# Tuning an antibody against a helix-turn-helix protein

The starting design is an antibody Fv that sits across helices and loops of its target, a helix-turn-helix domain-containing protein from Bacteroidota.

Target: MNHLNRAVKEATGKPTTVHIAERIIGEAKALLHHTSWSTAEIAYSLGFEYPTYFNNFFKKHTGTTPLAFRKAT

Starting design: VH: EVQLVESGGGLVQPGGSLRLSCAASGYTFTERIQHWVRQAPGKGLEWVGMINPRDGETRFNPNFKDRFTISADTSKNTAYLQMNSLRAEDTAVYYCATSEEDFYYFQYWGQGTLVTVSS VL: DIQMTQSPSSLSASVGDRVTITCKSSQSLLSPYSDDNNLAWYQQKPGKAPKLLIYWADTLESGVPSRFSGSGSGTDFTLTISSLQPEDFATYYCQQYLEYPLTFGQGTKVEIK

In silico complex, binder last:
Amino acid sequence: MNHLNRAVKEATGKPTTVHIAERIIGEAKALLHHTSWSTAEIAYSLGFEYPTYFNNFFKKHTGTTPLAFRKAT
Amino acid sequence: EVQLVESGGGLVQPGGSLRLSCAASGYTFTERIQHWVRQAPGKGLEWVGMINPRDGETRFNPNFKDRFTISADTSKNTAYLQMNSLRAEDTAVYYCATSEEDFYYFQYWGQGTLVTVSS
Amino acid sequence: DIQMTQSPSSLSASVGDRVTITCKSSQSLLSPYSDDNNLAWYQQKPGKAPKLLIYWADTLESGVPSRFSGSGSGTDFTLTISSLQPEDFATYYCQQYLEYPLTFGQGTKVEIK
């Protein structure tokens, strides 16, 4: 309950937010695979204020950039 | 090889307008962000703004938002910087540069075009 | 806006010297969501466009000599040239790419002593 209200801002490194981060990454991978949306459009749809925040988040959790992930799959 | 070629610079009077072009080659134009970066004589680098040619989204340095616009023509692999209401402080070399869509550091740069705003 | 401040503004050095340039940002260049620093370094010679040297604060761009290195994190960053060469006399800029507007440091000019 209080954890969900903070989850997007704190989705890195905290035990209670790991499952939210995994869901965001899963949704991001689906959008990268199934759409031609820019990484900025994907970032905004997932609630990130800046595209670079999403891009950094994705790279941290997957080891690759969103664009590199899309090209590989 | 990636090439960016700016054109359209020159001498213009204060209050005038000028359109710069950046012709791109050697990569898929819609896969990279086009940026404009300027450098006044003897001064540092200043980011002007960008366009993503894939969806037409633009972002600007707030210092320019009411006077400059950025567009792209994907059929010509060319980005444009339209500058209006020019002032003496707009005198600079204007570079185009590209970044990946993901992160905005500039692997490729043009050689720049000089804009001089003077009476 | 994220303000970038370099020091020194200029320096004089001899071939073979170790050169260190610092860059400070007005806020952390680590995003809220990652441990990666959103900082790049460029070299610019007179009359030429800037050339990318380093991104992610410490990753060398392809083709850049290994005497260049970057370090630091958060708000404090350093570009080091381990043994200055004649072709390294130039102006160096740091740049943040975390947030709009993208901003550069004011530059550090490295001159022959």

Numbering is sequential along each chain. The heavy-chain CDR-H3 loop hydrogen-bonds to target Thr39, Asn55, Thr65 and Leu67, while CDR-H2 lies beside target Ser38. The light-chain loops gather around target Tyr53 and Asn56. All structures and binding effects here are computed predictions, with no experimental measurements behind them.

## 1. Light-chain D36Y

What happens when tyrosine replaces CDR-L1 Asp36, which forms a salt bridge with target Lys59?

Result: The change is predicted to be neutral, so the starting design remains the running best. Tyrosine rests against target Lys59 and Lys60, and this packing may offset the lost charge pair.

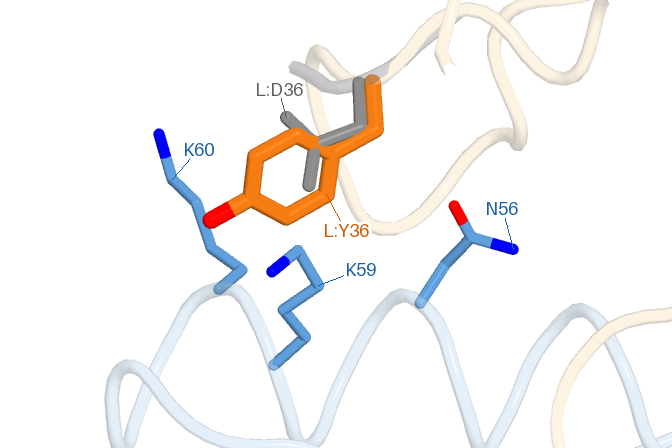
Light-chain D36Y near target Asn56, Lys59 and Lys60, with the old side chain gray, the new one orange and target residues blue. Each close-up shows one of several predicted models, with close polar atoms joined by dashes; the text follows the consensus of the predictions, so the two can differ.

## 2. Heavy-chain D55Y + light-chain E99Y

CDR-H2 Asp55 hydrogen-bonds to target Ser38 near the like-charged Glu41. CDR-L3 Glu99 touches target Tyr50 and hydrogen-bonds to Tyr53. How do two tyrosines compare?

Result: The candidate comes out level in the prediction and is set aside. Light-chain Tyr99 keeps glutamate's contacts, while heavy-chain Tyr55 meets target Trp37 and Ser38 and bonds to the Ser36 backbone. Heavy-chain Glu57 now approaches target Glu41, perhaps replacing one repulsion with another.

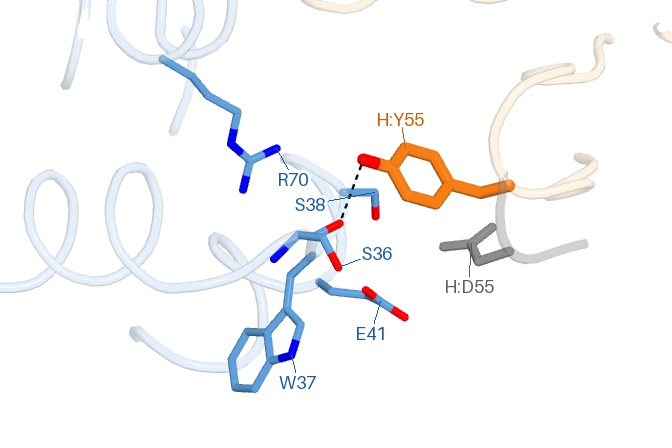
Heavy-chain D55Y with target Ser36, Trp37, Ser38 and Glu41.

## 3. Light-chain Y33N + N38K

In CDR-L1, Tyr33 lies against target Val8, Lys9, Phe48, Tyr53 and Phe57, and Asn38 hydrogen-bonds to target Asn56. What if they become asparagine and lysine?

Result: The pair is predicted to be deleterious and is dropped. No reliable placement emerges. Losing the ring from a largely hydrophobic patch could be responsible, as could disturbing the hydrogen bond.

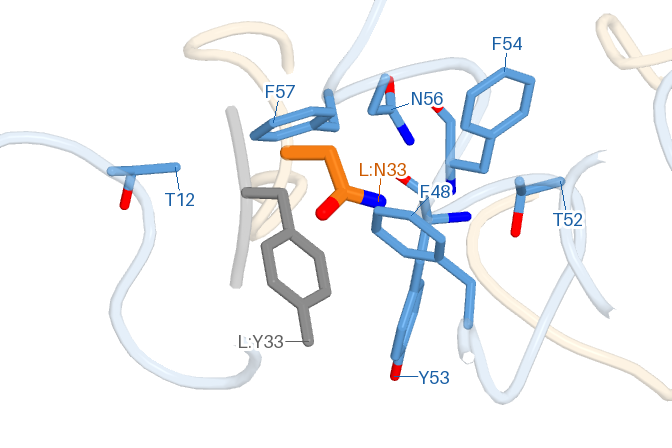
Light-chain Y33N, overlaid on the earlier pose, with target Phe48, Tyr53 and Phe57.

## 4. Heavy-chain E101H + light-chain Y100L

CDR-H3 Glu101 touches target Ser38 and hydrogen-bonds to Thr39, while CDR-L3 Tyr100 grazes target Tyr50 and Pro51. How do histidine and leucine fare?

Result: This candidate comes out behind in the prediction and is discarded. Its position on the target is uncertain. Histidine may fail to reproduce glutamate's hydrogen bonds, though its effect cannot be separated from leucine's.

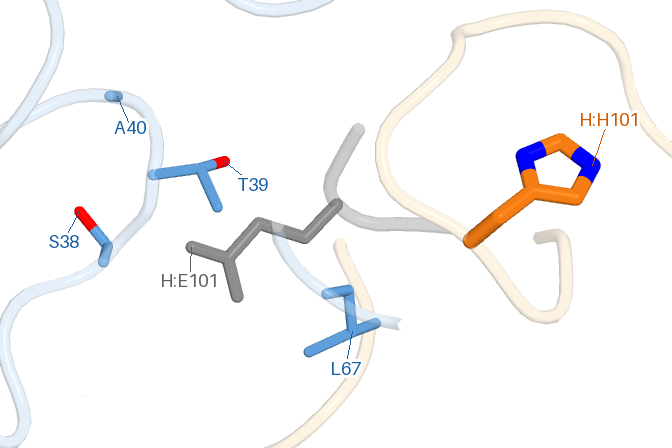
Heavy-chain E101H, overlaid on the earlier pose, with target Ser38, Thr39, Ala40 and Leu67.

## 5. Heavy-chain D102I

CDR-H3 Asp102 hydrogen-bonds to target Thr39, Thr65 and the Leu67 backbone, and through its own backbone to Asn55. What does isoleucine do here?

Result: The change is predicted to be deleterious and is not kept. The model finds no dependable pose, probably because a branched hydrocarbon side chain cannot satisfy aspartate's polar partners.

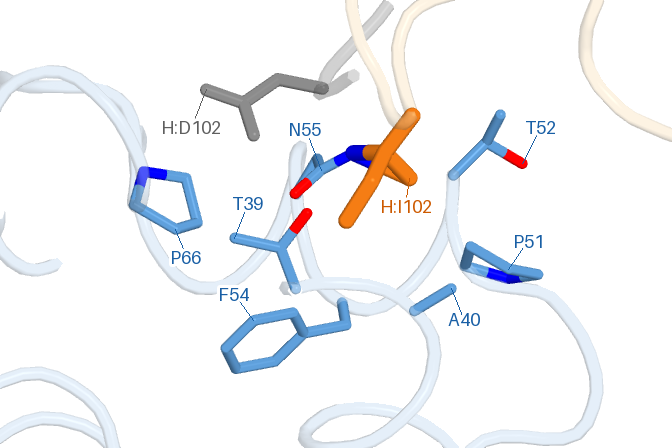
Heavy-chain D102I with target Thr39, Asn55 and Pro66.

## 6. Light-chain W56L

What follows when CDR-L2 Trp56, which leans on target Lys59, shrinks to leucine?

Result: The candidate comes out ahead in the prediction and becomes the running best. Leucine only brushes target Lys59. Elsewhere, light-chain Ser31 gains a hydrogen bond to target Asn56, and contacts around target Thr39 and Thr52 rearrange. Removing bulk may let neighboring loops settle.

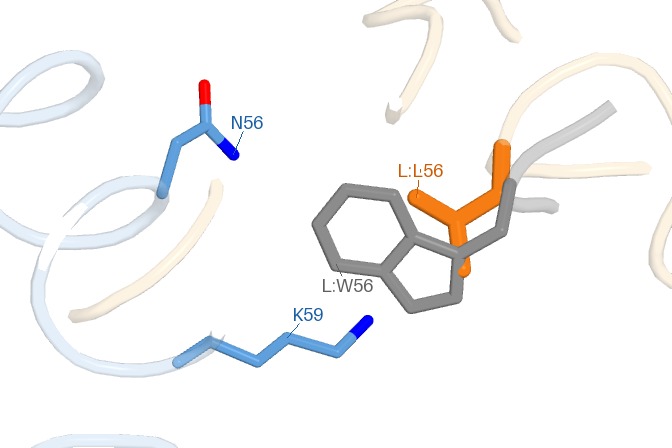
Light-chain W56L with target Asn56 and Lys59.

## 7. Light-chain Y100W

CDR-L3 Tyr100 now rests against target Tyr50 and Pro51. How does tryptophan compare?

Result: It is predicted to be beneficial and joins W56L in the running best. Tryptophan keeps both contacts and adds a hydrogen bond to target Tyr44, while heavy-chain Tyr104 gains contact with target Pro51. The indole probably suits this spot by offering both a broad face and an NH donor.

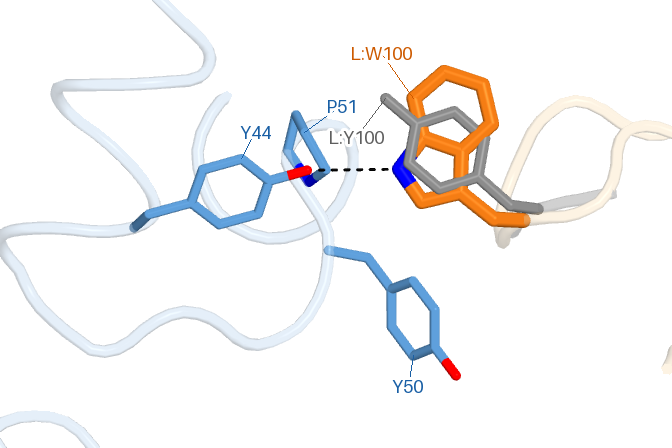
Light-chain Y100W with target Tyr44, Tyr50 and Pro51.

## 8. Heavy-chain D102Q

CDR-H3 Asp102 still hydrogen-bonds to target Thr39, Asn55, Thr65 and Leu67. What if it becomes glutamine?

Result: The prediction is neutral, and aspartate stays. Glutamine retains the bonds to target Asn55 and Leu67 and touches Thr39, but loses the bonds to both threonines. Set beside isoleucine, this suggests that polarity matters more here than charge.

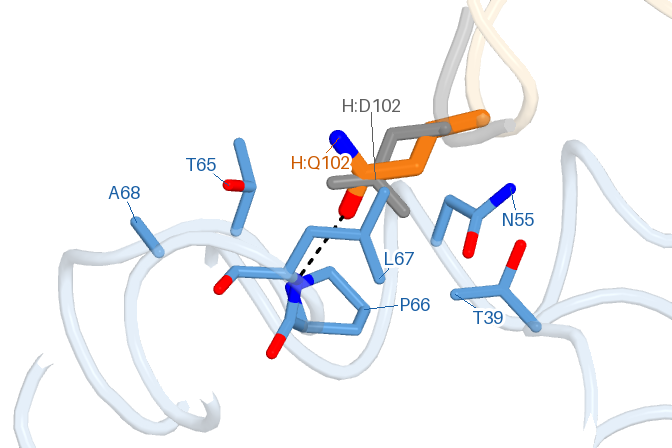
Heavy-chain D102Q with target Thr39, Asn55, Thr65 and Leu67.

## 9. Light-chain L56W + E99R

CDR-L2 Leu56 skims target Lys59, and CDR-L3 Glu99 touches target Tyr50 and hydrogen-bonds to Tyr53. What comes of restoring tryptophan while introducing arginine?

Result: The pair comes out behind in the prediction and is dropped. Arginine touches both tyrosines without the hydrogen bond, and tryptophan only grazes target Asn56. Undoing W56L plausibly explains some of the decline, leaving arginine's share unclear.

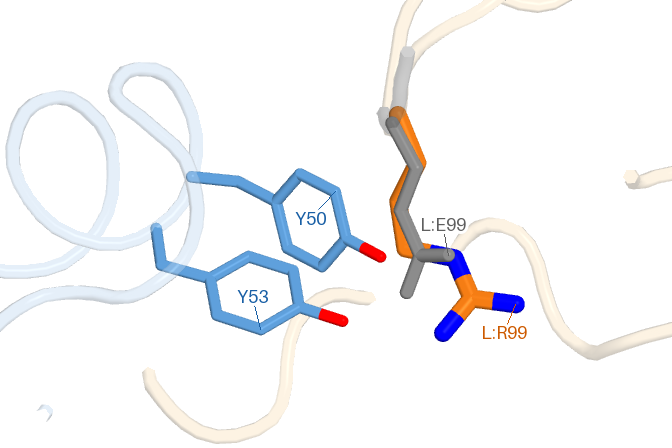
Light-chain E99R with target Tyr50 and Tyr53.

## 10. Light-chain S31R + L98P

CDR-L1 Ser31 and CDR-L3 Leu98 both touch target Tyr53, and the serine hydrogen-bonds to target Asn56. What do arginine and proline do?

Result: They are predicted to be strongly deleterious and are discarded. The complex cannot be modelled with confidence. Arginine may crowd a tight site, proline may distort its loop, or both.

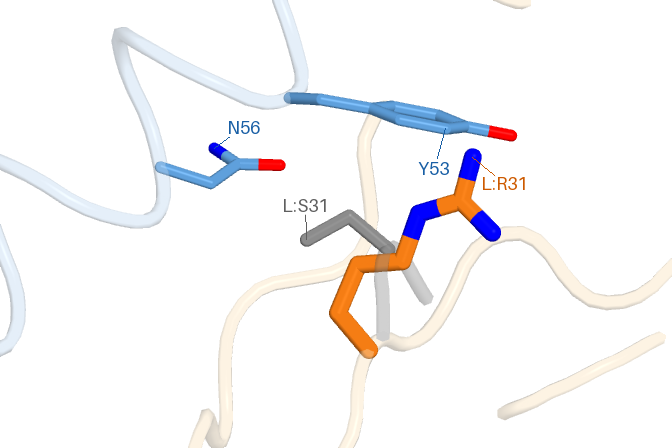
Light-chain S31R, overlaid on the earlier pose, with target Tyr53 and Asn56.

## 11. Heavy-chain F103Y

CDR-H3 Phe103 lies against target Asn55 and Thr65. What does adding a hydroxyl do?

Result: The change is predicted to be neutral, so phenylalanine remains. Tyrosine keeps the contact with target Thr65 and hydrogen-bonds to Lys59 but leaves Asn55, apparently an even trade.

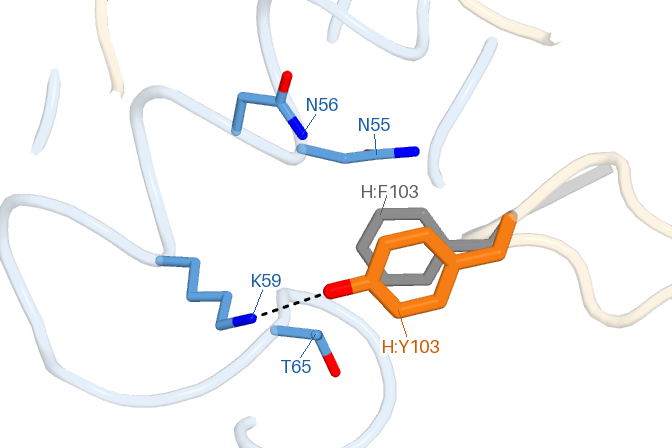
Heavy-chain F103Y with target Asn55, Asn56, Lys59 and Thr65.

## 12. Heavy-chain E57L

CDR-H2 Glu57 has no consistent contact with the target. Does leucine make a difference?

Result: Leucine comes out ahead in the prediction and is carried forward. It settles against target Tyr44. Covering that ring with a nonpolar side chain probably helps, as may removing a negative charge near target Glu41.

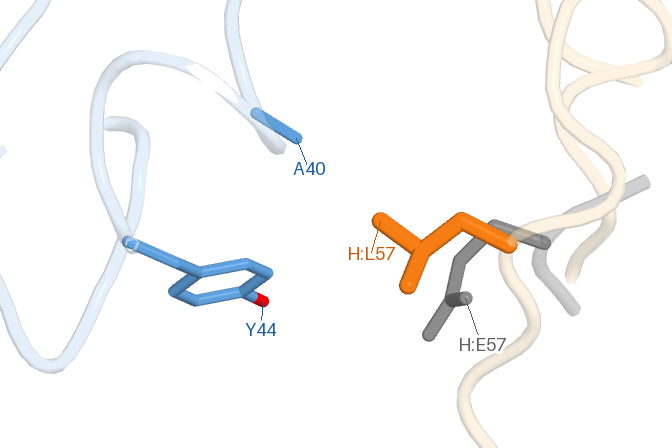
Heavy-chain E57L with target Ala40 and Tyr44.

## 13. Heavy-chain Y104F

CDR-H3 Tyr104 sits against target Pro51. What does removing its hydroxyl do?

Result: The change is predicted to be deleterious, and tyrosine stays. Phenylalanine still meets target Pro51, so the contacts do not explain the decline.

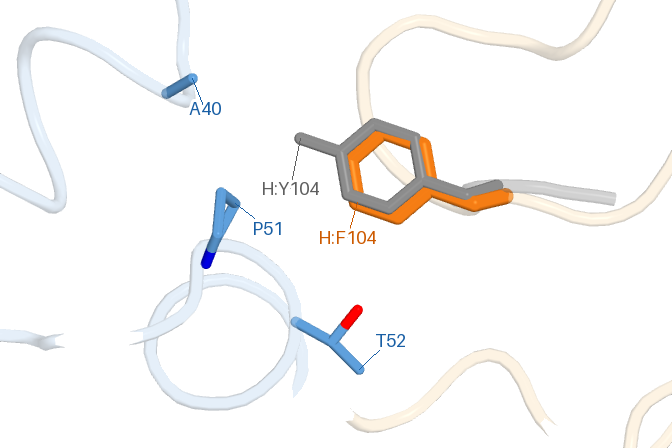
Heavy-chain Y104F with target Ala40, Pro51 and Thr52.

## 14. Heavy-chain Y104W

What if the same tyrosine, resting on target Pro51, becomes tryptophan?

Result: The candidate comes out far behind in the prediction and is rejected. It has no trustworthy pose, and the larger ring may not fit. Together with phenylalanine, this suggests that both tyrosine's size and its hydroxyl matter.

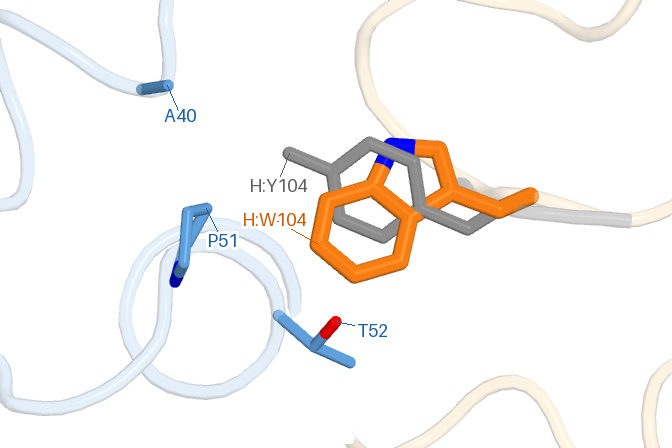
Heavy-chain Y104W with target Ala40, Pro51 and Thr52.

## 15. Light-chain Y97F

CDR-L3 Tyr97 hydrogen-bonds through its backbone to target Thr52. How does phenylalanine fare?

Result: It is predicted to be neutral and is not adopted. The backbone bond needs no tyrosine hydroxyl and survives, which may explain the tolerance despite lost contacts elsewhere with target Thr39 and Val8.

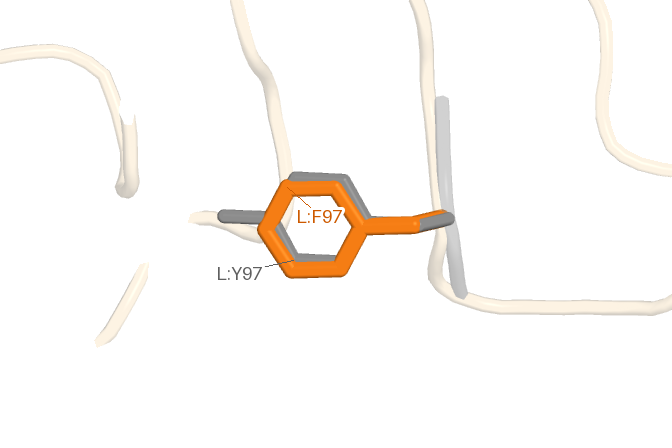
Light-chain Y97F, with no target residue near enough to draw.

## 16. Light-chain L30V + Y33W

In CDR-L1, Leu30 makes no lasting target contact, while Tyr33 touches target Val8, Lys9, Phe48, Tyr53 and Phe57. What happens with valine and tryptophan?

Result: The pair is predicted to be beneficial and becomes the running best. Tryptophan keeps target Phe57 and otherwise shifts to Ala11 and Thr16, while heavy-chain Arg59 stops packing against target Tyr44. Valine also lacks a stable contact. The new ring may fit better, or valine may reshape the loop, but neither change is tested alone.

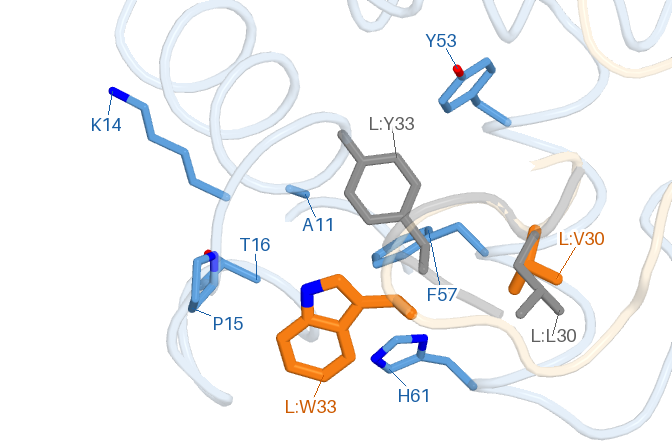
Light-chain L30V + Y33W with target Ala11, Thr16, Tyr53 and Phe57.

## Which design is best overall?

The best design combines heavy-chain E57L with light-chain L30V + Y33W + W56L + Y100W. It comes out far ahead of the start in the prediction, with a confidently modelled interface.

Final design: VH: EVQLVESGGGLVQPGGSLRLSCAASGYTFTERIQHWVRQAPGKGLEWVGMINPRDGLTRFNPNFKDRFTISADTSKNTAYLQMNSLRAEDTAVYYCATSEEDFYYFQYWGQGTLVTVSS VL: DIQMTQSPSSLSASVGDRVTITCKSSQSLVSPWSDDNNLAWYQQKPGKAPKLLIYLADTLESGVPSRFSGSGSGTDFTLTISSLQPEDFATYYCQQYLEWPLTFGQGTKVEIK

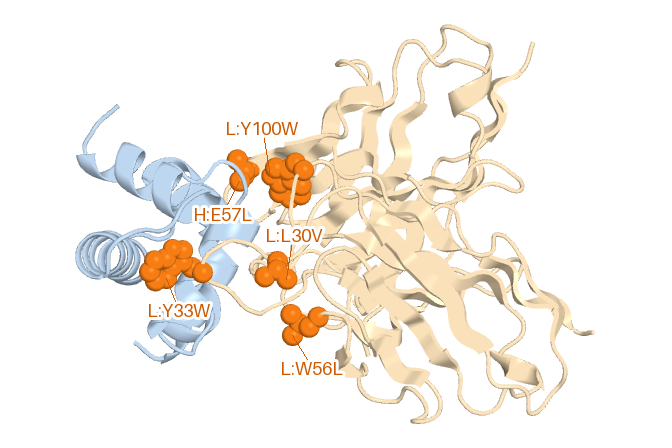
The final complex, with the target pale blue, the binder pale orange and side chains that differ from the start as orange spheres.

## What does this target want from a binder?

In the heavy chain, the predictions favor polar side chains facing target Thr39 and Leu67: glutamate at 101, and aspartate or glutamine at 102. Position 103 accepts phenylalanine or tyrosine, whereas 104 prefers tyrosine against target Pro51. Leucine at 57 suits target Tyr44.

In the light chain, they favor tryptophan at 100, reaching target Tyr44, Tyr50 and Pro51, and leucine over tryptophan at 56. An aromatic at 33 covers target Phe57, with tryptophan doing best alongside Val30. Light-chain Ser31 and Asn38 supply hydrogen bonds to target Asn56, while light-chain Leu98 and Glu99 flank target Tyr53.

The predictions argue against isoleucine at heavy-chain 102 and phenylalanine or tryptophan at heavy-chain 104. Other changes are disfavored as pairs, without individual blame: heavy-chain E101H + light-chain Y100L, and light-chain Y33N + N38K, L56W + E99R and especially S31R + L98P.